# Mutating an antibody against a Benedictvirus helix-turn-helix protein

The target is a helix-turn-helix DNA binding domain protein from an unclassified Benedictvirus.

Target sequence: MDTSSTERTDRVVINLVVELDLEEYARGFGLVGARSARDDLKKIVLYTVQNELQRMGLQRCTIYRR

Starting antibody Fv, numbered sequentially along each chain: VH: QVQLVQSGAEVKKPGSSVKVSCKASGGNYKRLIISWVRQAPGQGLEWMGWILLKGGITNYAQKFQGRVIITADESSNTAYMELNSLKSEDTAVYYCAKVRGPSPYDPDSDYTDALDIWGQGTMVTVSS VL: DIVLTQTPLSLPVSLGDQASISCRSSQSLVDSDGDTFLHWYLQKPGQSPKLLIYKVSNRESGVPDRFSGSGSGTDFTLKISRVEAEDLGVYFCSQADELLRFTFGAGTKLELK

A model of the two together, with the target as the first chain:
């Protein structure tokens, strides 16, 4: 049962641009083509940030794309 | 092509810990993500967490945060799940499963994020 | 936290019947790229779950065409046009969010009357 609550949640919006060679990225991760590389990079960035927030002790913190 | 083989069944006492292994073979593993899912007798499936073997990035279900530790050995393509402070309600079959990514042979393939390959399961019994 | 509600929890059938299983999500499963990562698994007695349908309606390799998945947003359905003995077991719907956090429905046991 989730205690709906009085807990406060603020949103911090972060805008990022990554510049890289997507074909080189694809080769390094066993992917085919720039589209797969782009999708993979988006996933890895989310995973990495969420993992770091957890390591900092912010377990109720979550990240999502808008 | 990919196979996941888990370590054998374990009988544990309350308050102890268990560490289950999951070895992946038969594939090209540049981006291998292993998810852990358990199933208590007669019950449904419960996600515990996952690990991206390269780099050791993890994500844990909130219910298990603080009790589960998922690690990996990249050189052997083996993931490990350790569950601490065992209770009788932790009696379950523990599965590892691979997350499906795009095919390295099909430029039109896309992520499905489904658990496409499952290990055979490891029974962990917690009893006094 | 996304909750998947399966109905029915038990589905008794005769061989040759049509079967239909519902999975409803507490929130839309359409992600920021327009994808829906709703999957179906079959677990036969004594076995590991096996992927049956991925991303709503795509049959996994080797899955007979009598299985079909459909739905959008929050409402999803798995149908079996003619149940065979090898179809018996527990069916789970599942979702993965953009952080690859999984949740499962409680399961629907397809069993003989």
């Amino acid at each position: 049962m989730d205690t709906s609550s009085t807990e406060r949640t603020d949103r911090v919006v972060i805008n990022l641009v990554v510049e890289l060679d997507l074909e080189e990225y694809a080769r390094g991760f066993g992917l085919v083509g720039a589209r797969s590389a782009r999708d993979d990079l988006k996933k890895i960035v989310l995973y990495t940030v969420q993992n770091e927030l957890q390591r900092m002790g912010l377990q109720r913190c979550t990240i999502y794309r808008r | 092509q990919v196979q996941l083989v888990q370590s054998g069944a374990e009988v544990k006492k309350p308050g102890s810990s268990v560490k289950v292994s999951c070895k992946a073979s038969g594939g090209n593993y540049k981006r291998l993500i292993i998810s852990w899912v358990r199933q208590a007798p007669g019950q449904g499936l419960e996600w515990m967490g996952w690990i991206l073997l390269k780099g050791g990035i993890t994500n844990y279900a909130q219910k298990f945060q603080g009790r589960v530790i998922i690690t990996a050995d990249e050189s052997s393509n083996t993931a490990y799940m350790e569950l601490n402070s065992l209770k009788s309600e932790d009696t379950a079959v523990y599965y590892c499963a691979k997350v499906r990514g795009p095919s390295p042979y099909d430029p039109d393939s896309d992520y499905t994020d489904a658990l496409d390959i499952w290990g055979q399961g490891t029974m962990v019994t917690v009893s006094s | 936290d996304i909750v998947l509600t399966q109905t029915p929890l038990s589905l008794p059938v005769s061989l040759g019947d049509q079967a239909s299983i519902s999975c409803r999500s507490s929130q839309s499963l359409v992600d920021s790229d327009g994808d829906t990562f709703l999957h179906w698994y079959l677990q036969k007695p004594g076995q590991s779950p096996k992927l049956l349908i991925y991303k709503v309606s795509n049959r996994e390799s080797g899955v007979p065409d009598r299985f079909s998945g459909s739905g959008s947003g929050t409402d999803f359905t798995l149908k079996i046009s003619r149940v065979e003995a090898e179809d018996l077991g527990v069916y789970f719907c599942s979702q993965a969010d953009e952080l690859l956090r999984f949740t499962f429905g409680a399961g629907t046991k397809l069993e003989l009357k």

All structures and binding effects here are predictions rather than measurements, and they could be mistaken.

## Candidate 1

Heavy-chain T58D/N59W/P104A was evaluated first, and the result was a far looser predicted binder than the starting design. In CDR-H2, T58 had hydrogen-bonded to target N51 and N59 to target Q54, while P104 in CDR-H3 only grazed the target. The variant could not be placed reliably, so any harm from the added charge or bulk remained a guess.

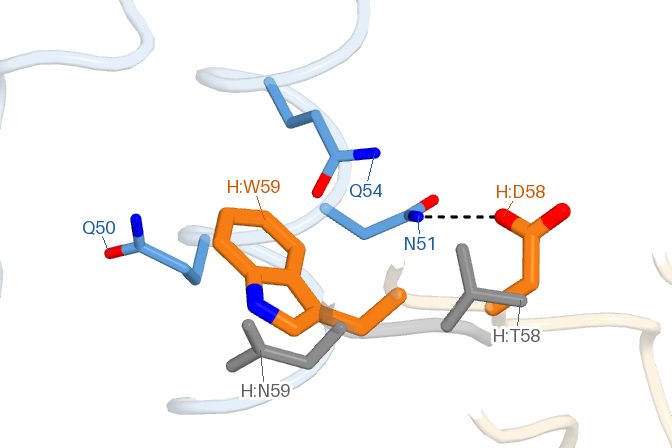
Heavy-chain T58D/N59W by target Q50, N51 and Q54, with old side chains gray, new ones orange and target residues blue. The close-ups each come from a single predicted structure, whose polar contacts are dashed; some don't hold up in repeat predictions, and the text doesn't count them.

## Candidate 2

For heavy-chain G55A/Y111W with light-chain L100M, computed binding was far weaker than at the start. Heavy-chain Y111 had rested on target D39, D40 and K43, hydrogen-bonding to D40, and light-chain L100 had leaned on target Y47. G55 had no lasting contact. Tryptophan may have been too big for its site, but there was no trustworthy complex to check.

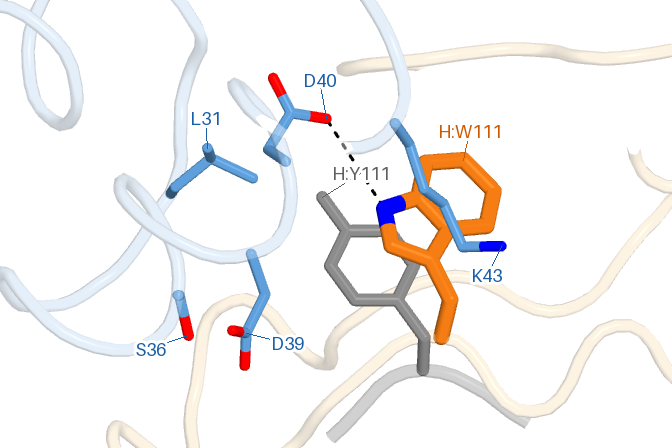
Heavy-chain Y111W near target L31, S36, D39, D40 and K43.

## Candidate 3

In silico, light-chain D33Q/L99W/R101E lowered affinity. D33 had formed a salt bridge with target R65, L99 had nestled against target L46, Q50 and I63, and R101 had hydrogen-bonded to target T62. Removing one charge, reversing another and enlarging the leucine could each have hurt, though the variant's position was too uncertain to tell.

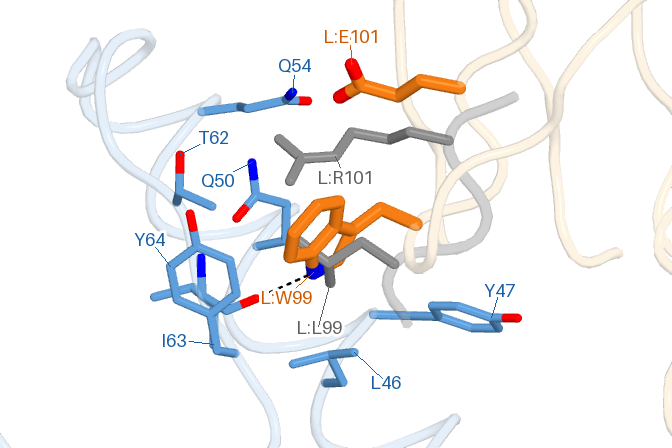
Light-chain L99W/R101E beside target L46, Y47, Q50, Q54 and T62 to Y64.

## Candidate 4

Heavy-chain L52I/T58I likely made a tighter binder than the starting design. I58 gave up threonine's side-chain hydrogen bond to target N51 but kept the backbone one, suggesting that the hydroxyl was dispensable. I52 brushed target I44 and now also Y47.

Nearby, heavy-chain I57 gained contact with target I44 and N59 settled against target Q50, while heavy-chain K54 left target F29. The branched side chains may have seated CDR-H2 better on the target helix. This became the best design so far.

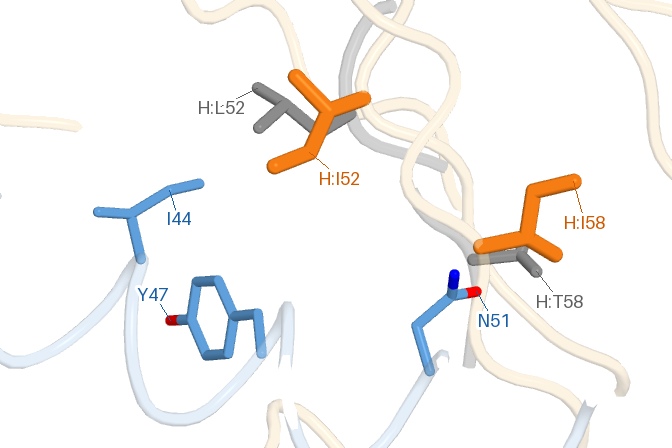
Heavy-chain L52I/T58I near target I44, Y47 and N51.

## Candidate 5

For heavy-chain R31F/N59D/D113G, the model expected binding to fall steeply from the best design so far. R31 in CDR-H1 had paired with target D40, hydrogen-bonded to Y25 and lain against F29 and I44. Heavy-chain D113 had paired with target K43, and N59 had touched target Q50. No dependable structure emerged, but phenylalanine and glycine cannot make those salt bridges, which plausibly contributed.

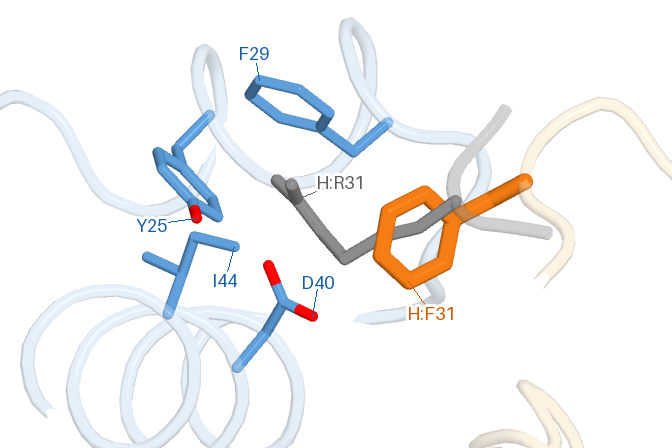
Heavy-chain R31F, laid onto the earlier design's pose, with target Y25, F29, D40 and I44.

## Candidate 6

With heavy-chain D106L/P107L and light-chain E98S, predicted affinity went down. Neither leucine held on to target V32, which P107 had pressed against and D106 had skimmed. Light-chain S98, short and uncharged, lost glutamate's salt bridge to target R65 and only grazed L46 and Y47. The heavy-chain D113 bridge to target K43 also disappeared, so the cost seemed to be spread over both chains.

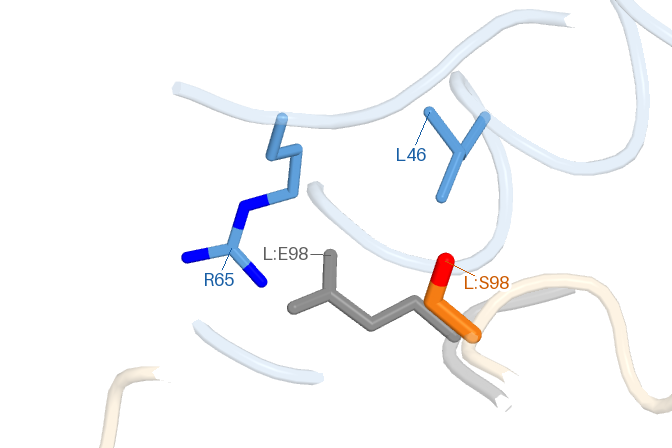
Light-chain E98S with target L46 and R65.

## Candidate 7

Next came heavy-chain P107V/Y111F with light-chain S32V, a tighter predicted binder than the best design so far. Heavy-chain V107 kept proline's contact with target V32. F111 stayed against target K43 despite losing the hydrogen bond to D40, and light-chain V32 lay against target R65, which serine had hardly reached.

Heavy-chain D108 also gained hydrogen bonds to the backbone of target V32 and A34, and heavy-chain D110 no longer sat close to the like-charged target D39. Removing proline may have let CDR-H3 settle, although no mutation was tested alone. All three were carried forward.

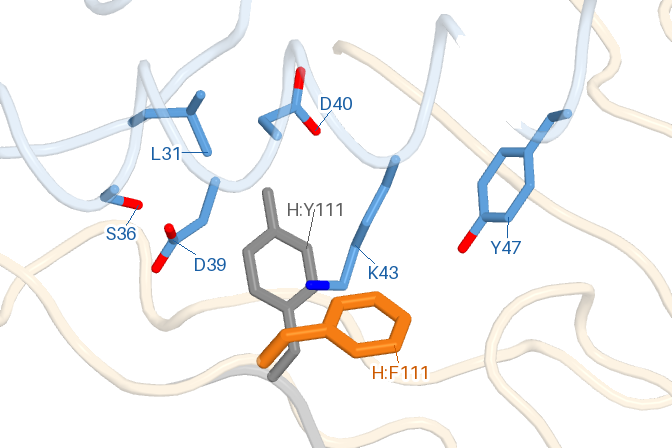
Heavy-chain Y111F among target L31, S36, D39, D40, K43 and Y47.

## Candidate 8

The light-chain V32Q/L100F variant's modelled binding was much weaker than that of the best design so far. Light-chain V32 had sat against target R65 and L100 against target Y47. Both replacements were larger and might have crowded these sites, but the model could not position the antibody with any certainty.

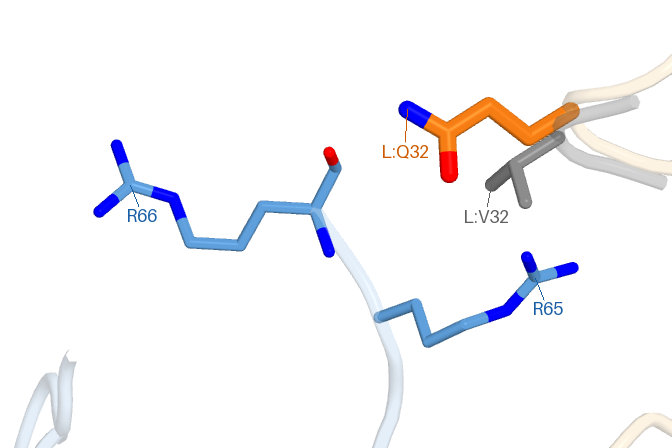
Light-chain V32Q, laid onto the earlier design's pose, with target R65 and R66.

## Candidate 9

In silico, heavy-chain Y105I/D106E left affinity about the same. Both CDR-H3 positions only skimmed target V32, before and after, which probably explained their tolerance. The pair was not kept.

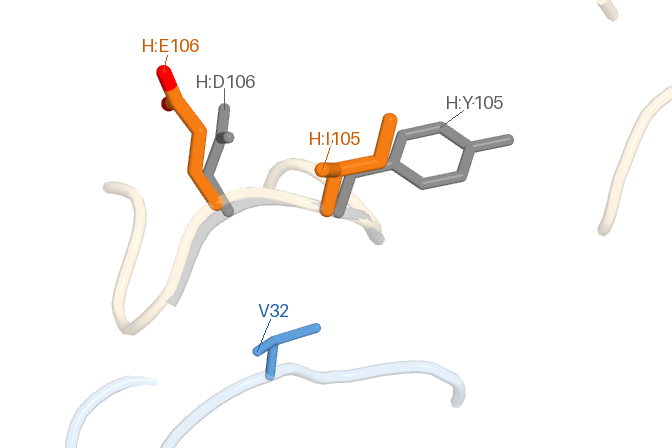
Heavy-chain Y105I/D106E near target V32.

## Candidate 10

Heavy-chain N59F with light-chain V32A/L99F likely gave a looser binder than the best design so far. Heavy-chain F59 reached target Q54 as well as Q50, and light-chain F99 traded target Y47 for Y64. The smaller light-chain A32 let go of target R65, and light-chain R101 lost its hydrogen bond to target T62. These losses may have outweighed the new contacts around Q54.

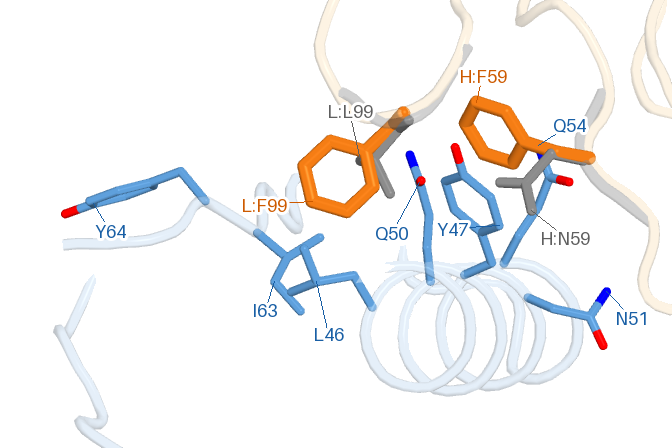
Light-chain L99F and heavy-chain N59F with target L46, Y47, Q50, N51, Q54, I63 and Y64.

## Candidate 11

For heavy-chain W50I/N59R/Y105F, the model expected binding to drop sharply. W50 had lain against target Y47, N59 had touched target Q50, and Y105 was peripheral. Isoleucine lacks tryptophan's broad aromatic face, and arginine added length and charge. Either could have mattered, but no reliable complex was predicted.

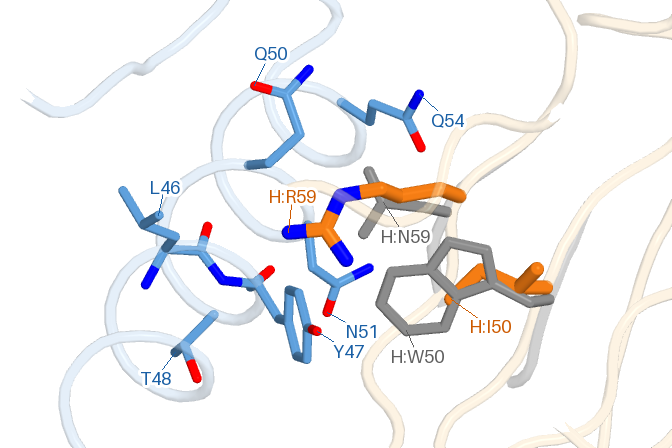
Heavy-chain W50I/N59R, laid onto the earlier design's pose, with target L46 to T48, Q50, N51 and Q54.

## Candidate 12

Predicted affinity for heavy-chain D108A with light-chain L99I/R101K went down. D108 had hydrogen-bonded along the target backbone at V32, A34, R35 and S36, whereas alanine made no lasting contact. Light-chain I99 kept target Q50 but lost L46, Y47 and I63, and K101 did not hold target T62. Heavy-chain Y29 picked up target L31 and D40, apparently too little to compensate. Even the conservative light-chain swaps shed contacts, suggesting that exact shape mattered there.

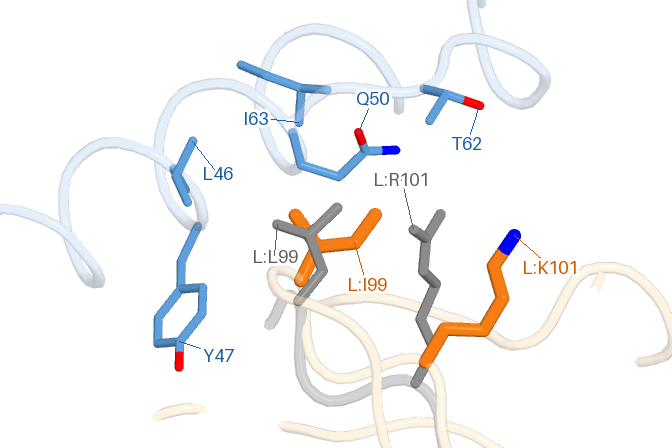
Light-chain L99I/R101K with target L46, Y47, Q50, T62 and I63.

## Candidate 13

Heavy-chain N59L/D106E/A114D came out as a tighter predicted binder than the best design so far. L59 rested on target Q50 as asparagine had, now with a nonpolar side chain. E106 still only brushed target V32, and position 114 stayed off the target. Elsewhere, heavy-chain Y60 gained contact with target Q54, and heavy-chain R31 hydrogen-bonded to target Y25.

Leucine may have suited the hydrocarbon part of Q50, but the contacts did not clearly explain the gain: the Y60 and R31 contacts had also appeared in candidate 10. All three mutations were kept.

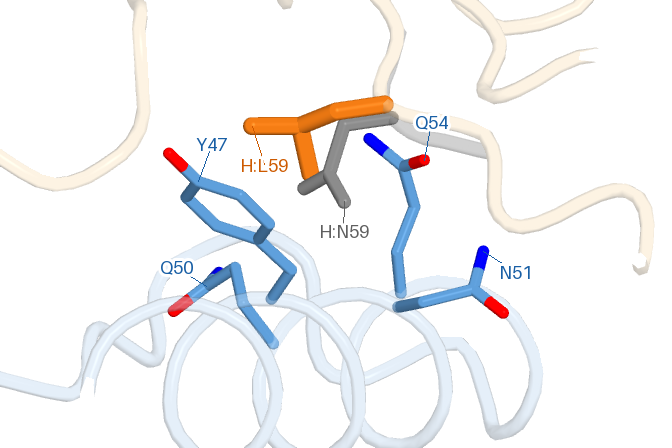
Heavy-chain N59L beside target Y47, Q50, N51 and Q54.

## Candidate 14

With heavy-chain D108P/D110R and light-chain E98F, computed binding was far weaker than that of the best design so far. Proline, lacking both a backbone NH and a carboxylate, touched target R35 but lost D108's hydrogen bonds. R110 put a positive charge beside R35, where aspartate had made a salt bridge. Light-chain F98 lay against target L46, I63 and Y64 but abandoned R65. The target's arginines seemed to favor acidic partners.

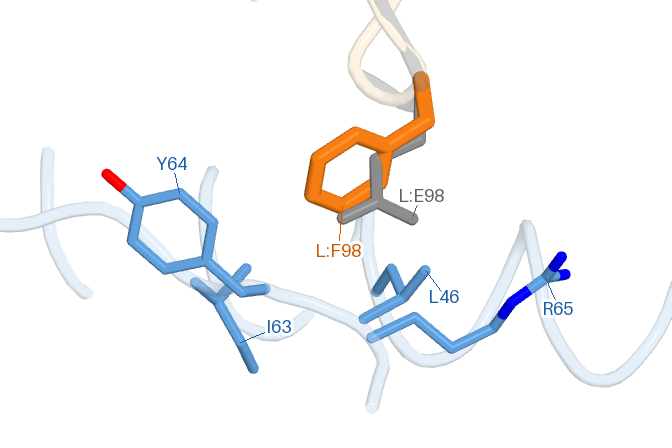
Light-chain E98F with target L46, I63, Y64 and R65.

## Candidate 15

In silico, heavy-chain R31K/I57V with light-chain L99G lowered affinity greatly. Heavy-chain K31 kept the salt bridge to target D40 but lost the hydrogen bond to Y25, while V57 still touched target Y47 and N51. Light-chain G99 made a backbone hydrogen bond to target Q50, but had no side chain to cover L46, Y47 and I63. Light-chain R101 also let go of target T62. Losing the leucine was a plausible main cause, though it was not isolated.

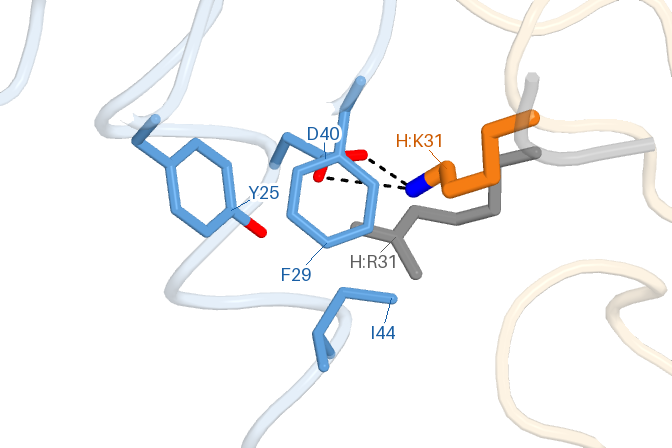
Heavy-chain R31K with target Y25, F29, D40 and I44.

## The best design

Candidate 13 was the best overall, with a confidently modelled interface and far stronger predicted binding than the start. It carried heavy-chain L52I/T58I/N59L/D106E/P107V/Y111F/A114D and light-chain S32V.

Final sequence: VH: QVQLVQSGAEVKKPGSSVKVSCKASGGNYKRLIISWVRQAPGQGLEWMGWIILKGGIILYAQKFQGRVIITADESSNTAYMELNSLKSEDTAVYYCAKVRGPSPYEVDSDFTDDLDIWGQGTMVTVSS VL: DIVLTQTPLSLPVSLGDQASISCRSSQSLVDVDGDTFLHWYLQKPGQSPKLLIYKVSNRESGVPDRFSGSGSGTDFTLKISRVEAEDLGVYFCSQADELLRFTFGAGTKLELK

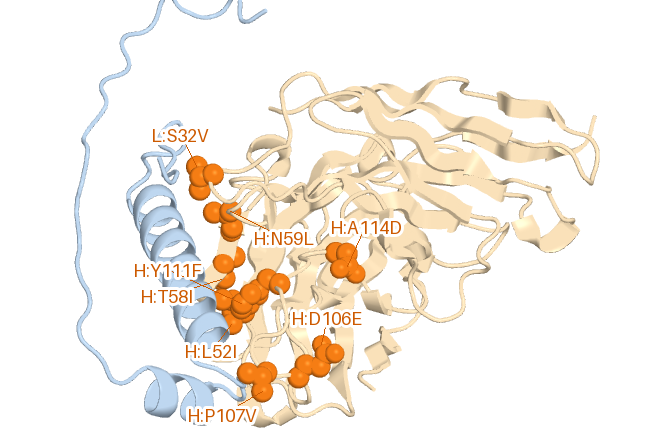
The final complex, with the target pale blue, the antibody pale orange and side chains that differ from the start as orange spheres.

## What this target wants

The predictions favored nonpolar cover for the target helix running through L46, Y47, Q50 and N51. Heavy-chain W50, I57 and L59 and light-chain L99 and L100 supplied it, while heavy-chain 58 could bond to N51 through its backbone alone. Valine suited heavy-chain 107 and light-chain 32, and phenylalanine suited heavy-chain 111, against target K43.

Around that patch, they favored complementary charges: heavy-chain R31 for target D40, heavy-chain D110 for target R35, heavy-chain D113 for target K43, and light-chain D31, D33 and E98 for target R65. Heavy-chain D108 held the target backbone from V32 to S36, and light-chain R101 bonded to target T62.

Mutations always came in groups, so single-position lessons remain inferences. Still, the predictions argued against removing or reversing those charges, or replacing heavy-chain D108 or light-chain L99 and R101. Every candidate that put a charged or aromatic residue at heavy-chain 59 also fared worse. Heavy-chain 105 and 106, at the rim, appeared to tolerate change.